Variants of a minibinder against a Chitinophaga HEPN domain-containing protein

The target was a HEPN domain-containing protein from Chitinophaga, with the sequence: MINGIITLNFDIKALHYLHSNSRYIKATADANGSLDIASAALKYYQSTTNHPEIKLEDEEAVSRFKHVARRFFSEFSEN

The starting binder had the sequence: SKRELGRQVRESIKTPLKIERSLRRELRENPGSKRVRRRVRSLRKILREMAESLLEIIKDIPEFKKLKRRLRKFIREN

Structure prediction before any mutation:
């Protein structure tokens, strides 16, 4: 129960971050050519200094953030 | 534990509302854009799924009656 809501809150905060920064994340992907969009989101997160709502301090959090990023950007598929 | 659950529930409700407000603003600023309309629709789908998950987590907890009503309204409207 609590673990499920903690995960839900992480996803919501990650979604908010991705939505608020989607333009810059796409620019990061473009600048690096071959990065997938989830890797670009992570790279952009690592380059910023103000992300108080989420913390990517361990491997599980990083993996979860990339999962949310893949879902977020796949909903805007060009197809 | 109850205090932490209450805090997490309140946070889980506030943030979807903030995102939805941002999506309305984005659509208002880009009224003719099919790309923006599709983006807003897609994010609202994700937000609706998150609200449904939260409602399921708290459905049997009577202390959240007002919040459950808010979540049901959000799901109905999105």
């Amino acid at each position: 129960m609590i673990n499920g809501i903690i995960t839900l809150n992480f996803d919501i905060k990650a979604l908010h971050y991705l939505h608020s920064n989607s333009r810059y994340i796409k620019a990061t992907a473009d600048a690096n050519g071959s990065l997938d969009i989830a890797s670009a989101a992570l790279k952009y997160y690592q380059s910023t200094t103000n992300h108080p709502e989420i913390k990517l301090e361990d491997e599980e959090a990083v993996s979860r953030f990339k999962h949310v990023a893949r879902r977020f950007f796949s909903e805007f598929s060009e197809n | 534990s109850k205090r932490e659950l209450g805090r997490q529930v309140r946070e889980s409700i506030k943030t979807p509302l903030k995102i939805e407000r941002s999506l309305r603003r984005e659509l208002r600023e880009n009224p003719g854009s099919k790309r923006v309309r599709r983006r807003v629709r897609s994010l609202r789908k994700i937000l609706r799924e998150m609200a449904e998950s939260l409602l399921e987590i708290i459905k049997d907890i009577p202390e959240f009656k007002k919040l459950k009503r808010r979540l049901r309204k959000f799901i109905r409207e999105n």

All structures and binding effects described here were predicted by computation, and none was measured.

The first mutant, Q8H with S22H and E49Q, was predicted to bind more weakly than the starting design. Binder Q8 and S22 had hydrogen-bonded to target N9 and H19, respectively, while binder E49 had formed a salt bridge with target R71. Disturbing these polar links may have mattered, but the mutant could not be placed reliably on the target. The start remained the running best.

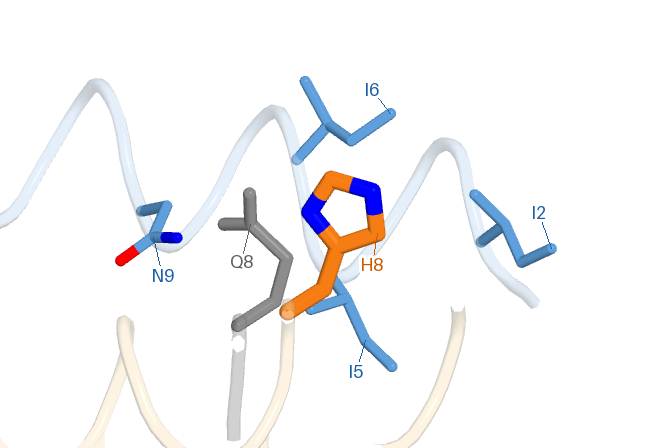
Q8H is shown with the old side chain in gray, the new one in orange, and target I2, I5, I6 and N9 in blue. Here and below, any dashes link polar atoms that lie close in one sampled model; the discussion ignores those that don't recur across predictions.

Combining Q8L, M50V and I57W was predicted to be harmful. On the binder's second helix, M50 had rested against target L8, D11, I12 and L15, and binder I57 against target I5. The new contacts were uncertain, though valine may have been too short for its patch and tryptophan too bulky.

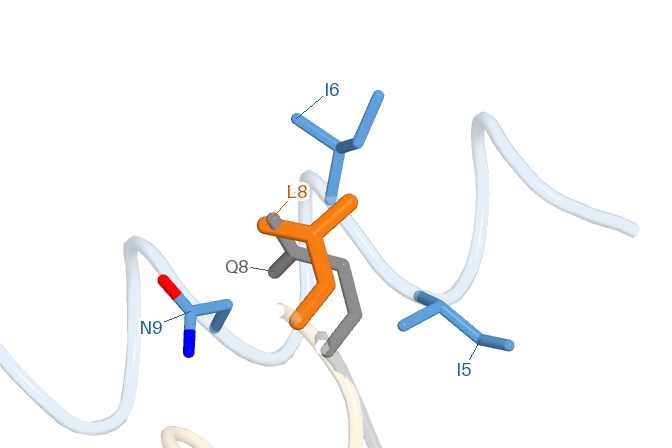
Q8L is shown beside target I5, I6 and N9.

L23F, E26Y and M50A together were predicted to weaken binding greatly. Binder L23 and E26 had only grazed target H19, whereas binder M50 had spanned a largely hydrophobic patch. No dependable complex emerged, but losing the long methionine side chain seemed the likeliest cause.

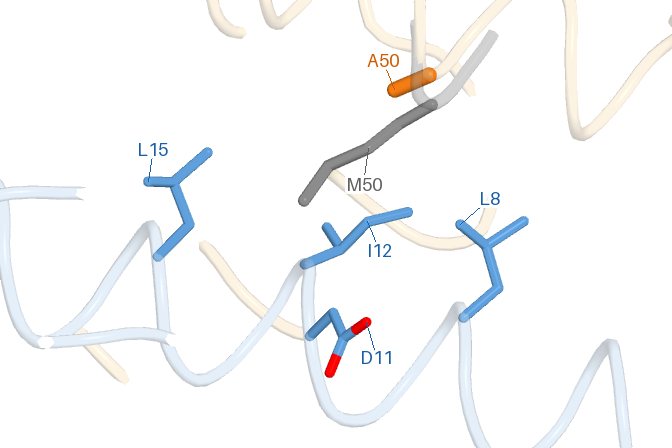
M50A is overlaid on the earlier pose, with target L8, D11, I12 and L15.

The mutant carrying S12Q, T15V and R39K was predicted to bind far more weakly. Binder S12 had made a backbone hydrogen bond with target N9, binder T15 had lain against target I12 and H16, and binder R39 against target F76. Glutamine may have crowded a close approach between helices, although the new arrangement was unresolved.

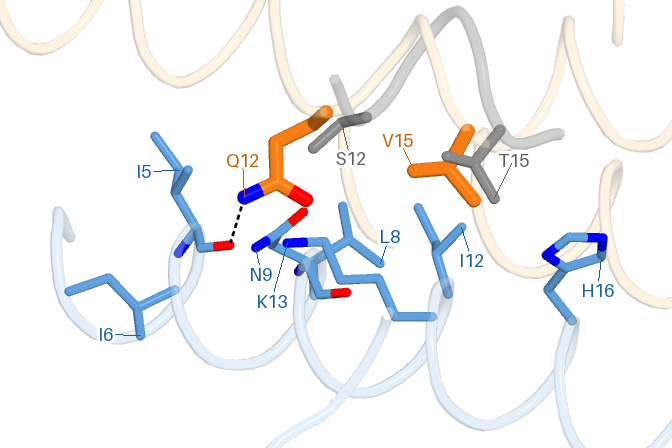
S12Q and T15V are shown with target residues including N9, I12, K13 and H16.

Pairing L23I with L43F was predicted to be very harmful. Binder L23 was peripheral, but binder L43 had nestled among target L15, H19, F72 and F76. A rigid aromatic ring perhaps could not fit where leucine had, though there was no trustworthy pose to confirm this.

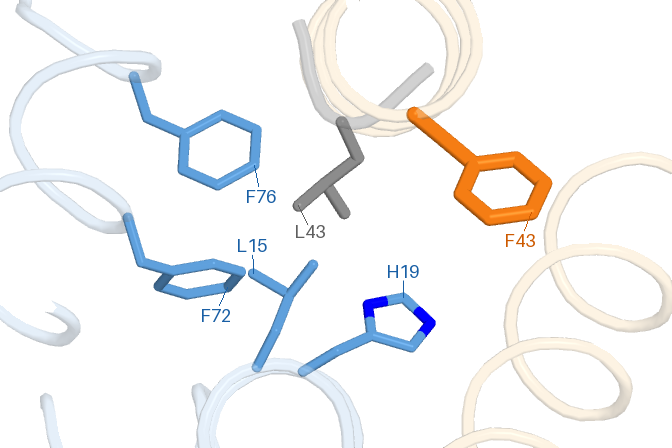
L43F is overlaid on the earlier pose, among target L15, H19, F72 and F76.

Much weaker binding was predicted for Q8V, S12W and T15F. The original residues followed one face of the binder's first helix, meeting target I5, N9, I12 and H16. The mutant's position was uncertain, but two large rings in place of small side chains could have held the helices apart.

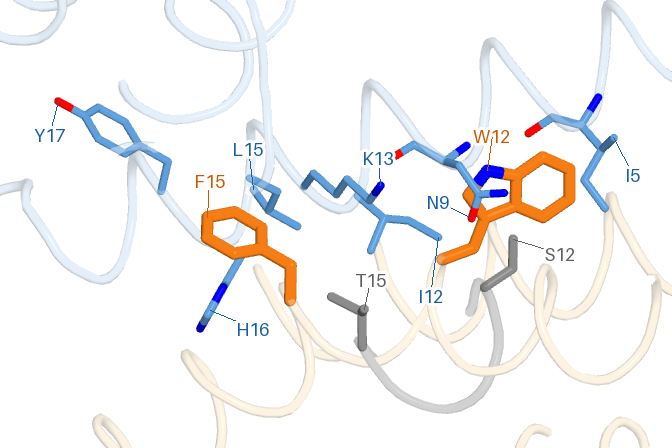
S12W and T15F are overlaid on the earlier pose, near target N9, I12, K13 and H16.

S12Q with T15I was also predicted to weaken binding sharply. Whether the contacts with target N9, I12 and H16 survived could not be determined. Each replacement of this binder pair had enlarged residue 12 and removed both hydroxyl groups, suggesting a preference for small polar residues without showing which position mattered more.

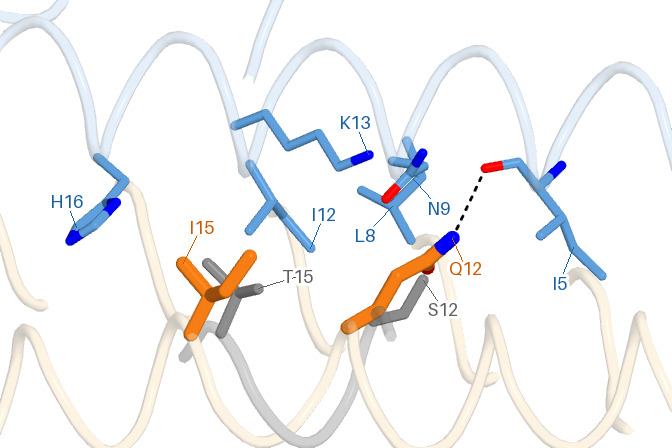
S12Q and T15I are shown facing target N9, I12, K13 and H16.

The S1V and E26N mutant was predicted to bind more weakly. Binder S1, at the chain's beginning, had made no lasting contact, and binder E26 had scarcely reached target H19. These contacts did not explain the result, and the new ones were unknown.

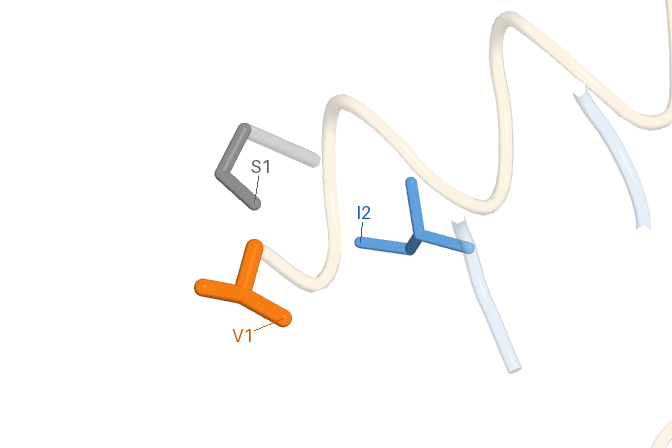
S1V is shown with target I2.

R39I and M50G were predicted to be strongly harmful in combination. Binder R39 had leaned on target F76, and binder M50 had covered the patch around target L8 and I12. The complex was poorly defined, but glycine, which lacks a side chain and destabilizes helices, plausibly left that patch bare and loosened the second helix.

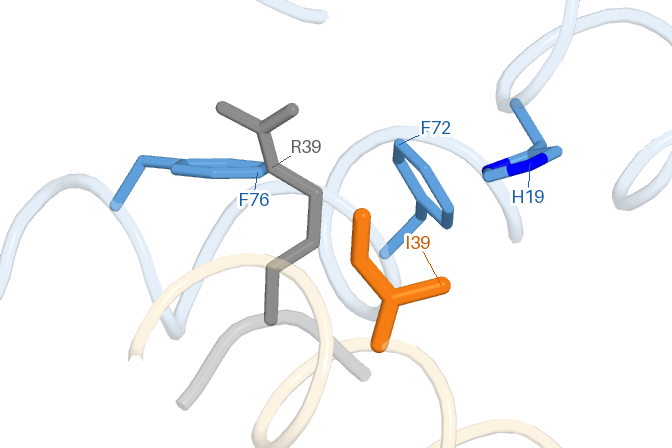
R39I is shown near target H19, F72 and F76.

V9L with I46L was predicted to weaken binding. Binder V9 had touched target I5, and binder I46 had met target L15, R71 and E75. Both edits preserved hydrophobicity, so side-chain shape may have been responsible, although the new packing could not be established.

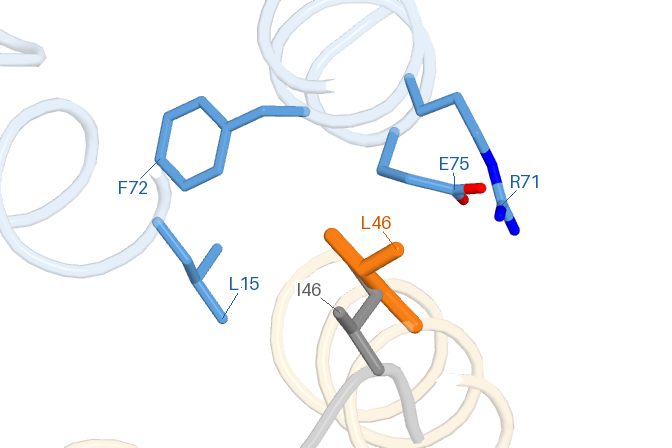
I46L is shown with target L15, R71, F72 and E75.

The mutant carrying Q8K and R39Y was predicted to bind more tightly. Binder K8 kept the packing against target I5 and the backbone hydrogen bond with target N9, but lost glutamine's additional bond to that residue. Where arginine had rested only on target F76, binder Y39 also packed against target H19 and hydrogen-bonded to it. Tyrosine's ring and hydroxyl suited this aromatic, partly polar surface and probably supplied the gain, though neither edit was tested alone. Both were carried forward in the new running best.

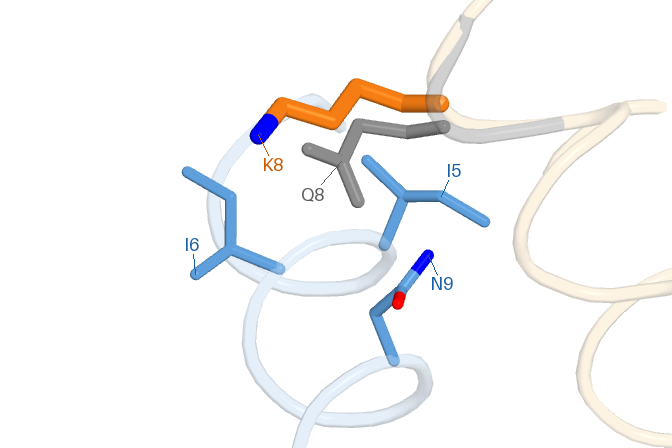
Q8K is shown beside target I5, I6 and N9.

On that background, E11T, M50Y and I57F were predicted to be very harmful. Binder E11 had only brushed target N9, binder I57 had sat against target G4, and binder M50 had still occupied its hydrophobic patch. No reliable pose was found, perhaps because stiff rings could not follow the surface as the aliphatic chains had.

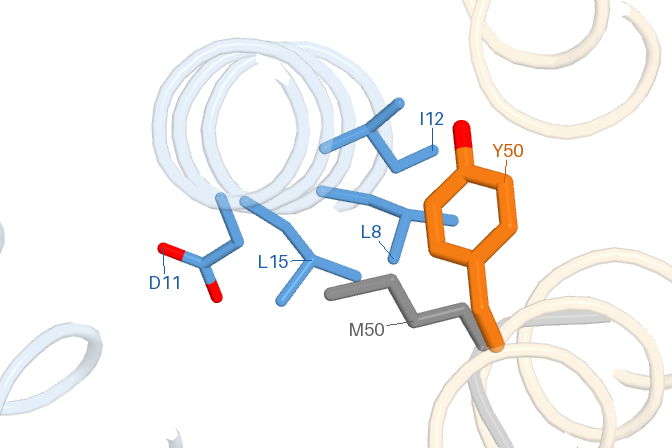
M50Y is overlaid on the earlier pose, with target L8, D11, I12 and L15.

Far weaker binding than that of the running best was predicted for R38L, L54I and I57F. Binder R38 had made only glancing contact with target E78 and N79, while binder L54 and I57 had packed against target L8 and G4, respectively. Altered branching and added bulk may have spoiled that fit, but the resulting geometry was unclear.

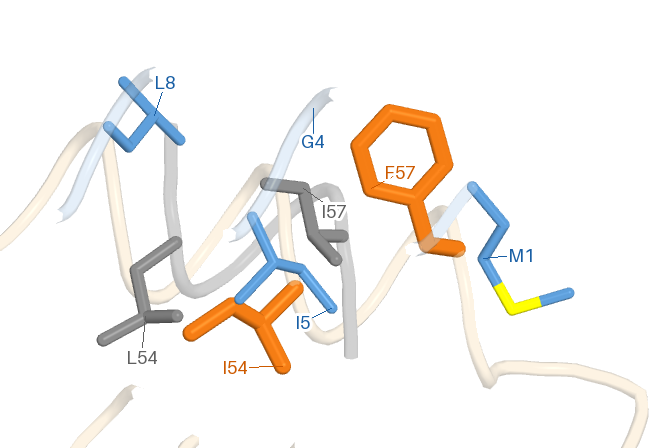
I57F and L54I are shown with target M1, G4, I5 and L8.

S42K, S53I and L54W were predicted to weaken binding severely. Binder S42 had adjoined target F76, and target L8 had been met by binder L54 and, marginally, binder S53. All three edits enlarged side chains on the second helix, so crowding was a reasonable inference, though the mutant could not be confidently positioned.

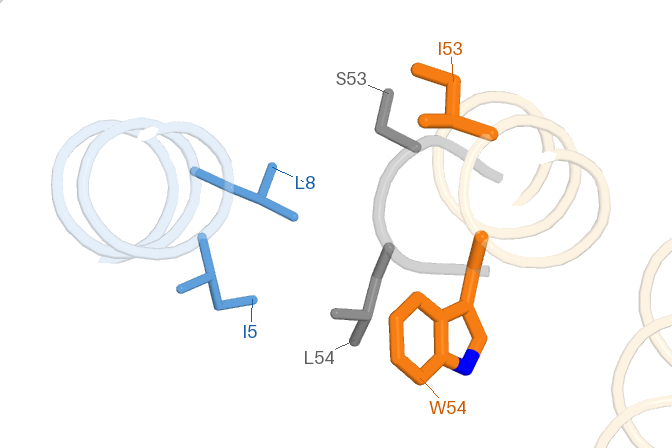
L54W and S53I are overlaid on the earlier pose, beside target I5 and L8.

The E11S and L47Y mutant was predicted to bind much more weakly. Binder E11 and L47 had hardly touched target N9 and L15, respectively, so lost contacts explained little, and the new ones were unresolved. Tyrosine may have lacked room between the helices.

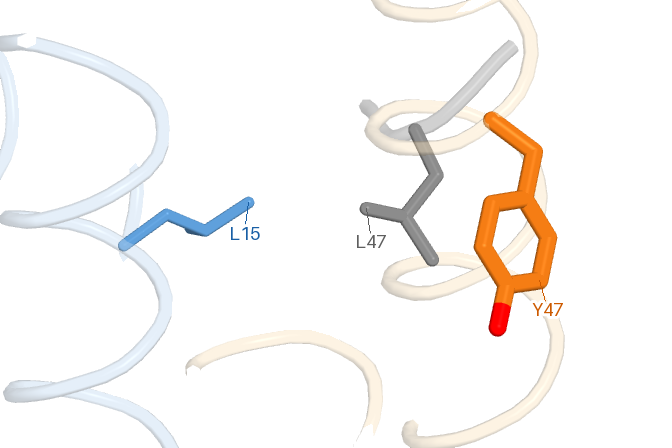
L47Y is overlaid on the earlier pose, beside target L15.

Together, Y39K, I57M and I61E were predicted to be highly harmful. Binder Y39 had engaged target H19 and F76, binder I57 target G4, and the binder's loop residue I61 target M1. Without a credible complex, the cause remained open, but removing the ring and putting a charge at a hydrophobic contact were both plausible costs.

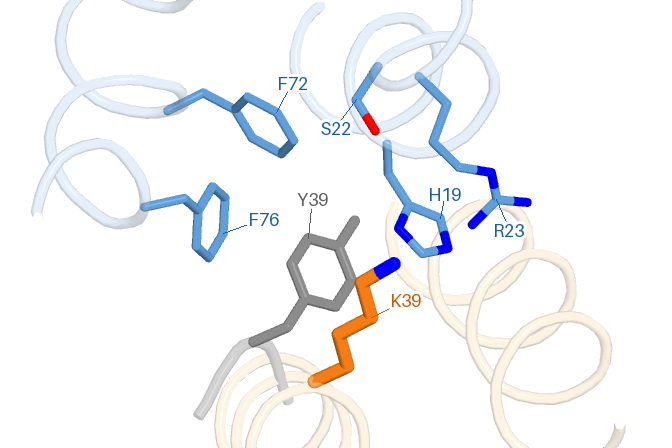
Y39K is overlaid on the earlier pose, with target H19, S22, R23, F72 and F76.

R38L with I61F was predicted to weaken binding greatly. Binder R38 had lain at the fringe near target E78, and binder I61 against target M1. Losing a positive charge near the glutamate or enlarging the loop residue might have contributed, but these sparse contacts and an uncertain pose left the size of the effect unexplained.

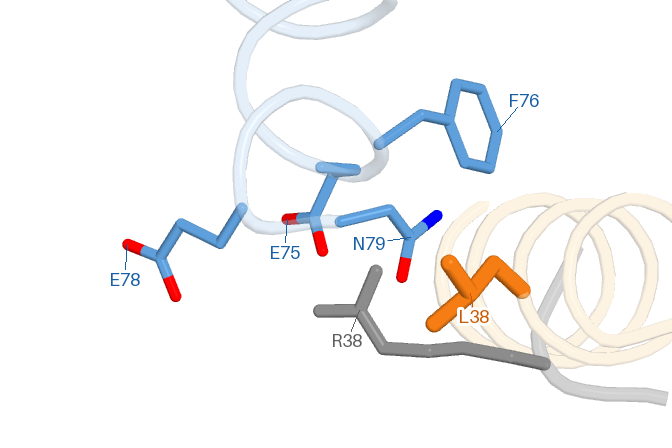
R38L is overlaid on the earlier pose, near target E75, F76, E78 and N79.

The mutant combining Y39R, M50N and K73E was predicted to bind far more weakly. It gave up the tyrosine that had bonded to target H19 and replaced the methionine facing target L8, I12 and L15 with a short polar amide. Although its contacts could not be assigned, these edits seemed likelier causes than the change at binder K73, which had no persistent target contact from the third helix.

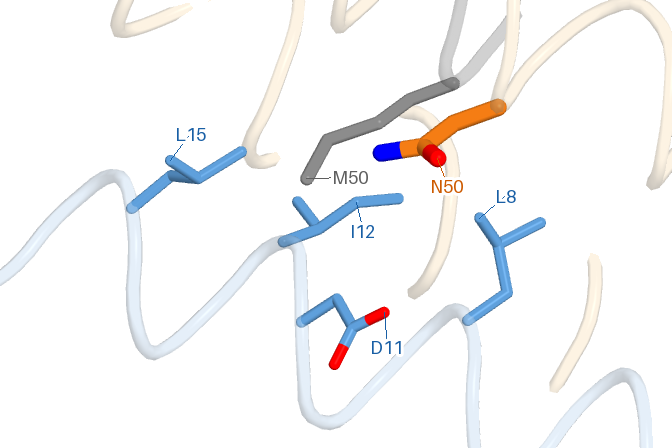
M50N is shown with target L8, D11, I12 and L15.

K8Q, K14R and P16L were predicted to strengthen binding greatly, and this mutant became the running best. Binder K14 had made no steady contact, whereas R14 formed a salt bridge with target E53, a loop residue. Binder K18 gained a salt bridge to the same glutamate, and binder T15 gained packing against target K13. Binder L16 met target I12 as proline had, but proline interrupts helical hydrogen bonding, so leucine may have regularized the first helix and better aligned its neighbours. The restored binder Q8 still touched target I5 but lacked lysine's backbone bond with target N9. The contributions of the three edits were not separated.

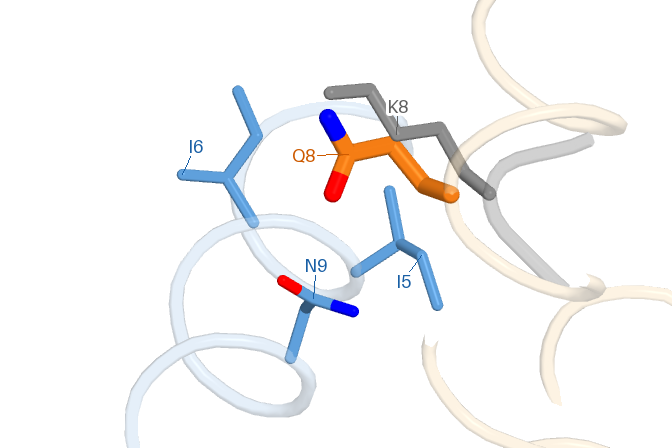
K8Q is shown beside target I5, I6 and N9.

The best design overall differed from the start by K14R, P16L and R39Y. It was predicted to bind far more tightly than the start, through a confidently modelled interface.

Its sequence was: SKRELGRQVRESIRTLLKIERSLRRELRENPGSKRVRRYVRSLRKILREMAESLLEIIKDIPEFKKLKRRLRKFIREN

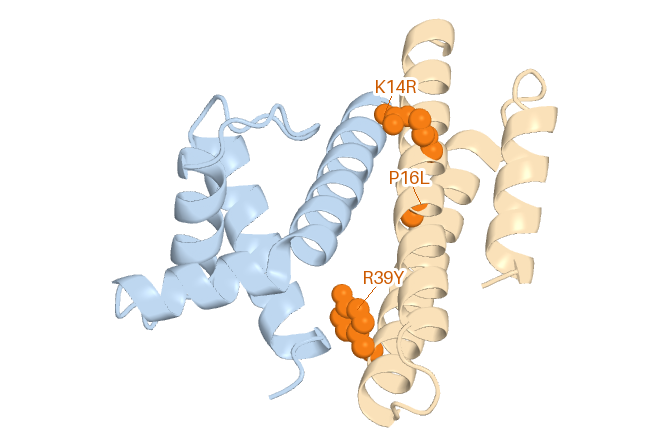
The final complex is shown with the target in pale blue, the binder in pale orange, and side chains that differ from the start as orange spheres.

The predictions favored a binder that laid aliphatic side chains along the target's helical stripe of I5, L8, I12 and L15. Binder L5, V9, L16 and I19 supplied these from the first helix, and L43, M50, L54 and I57 from the second. Around this core, the favored design placed tyrosine at binder position 39 against target H19, F72 and F76, and positive residues at binder positions 14 and 18 beside target E53. It kept small hydroxyl-bearing residues at binder positions 12, 15 and 22, facing target N9, H16 and H19, and paired binder E11 with target K13.

The predictions disfavored mutants that replaced binder M50, enlarged S12 while changing T15, or put aromatic rings at binder positions 43, 47, 54, 57 or 61. They also suggested keeping proline out of the first helix. Because every mutant carried several edits, these preferences were inferred from combinations and were not established for any residue alone.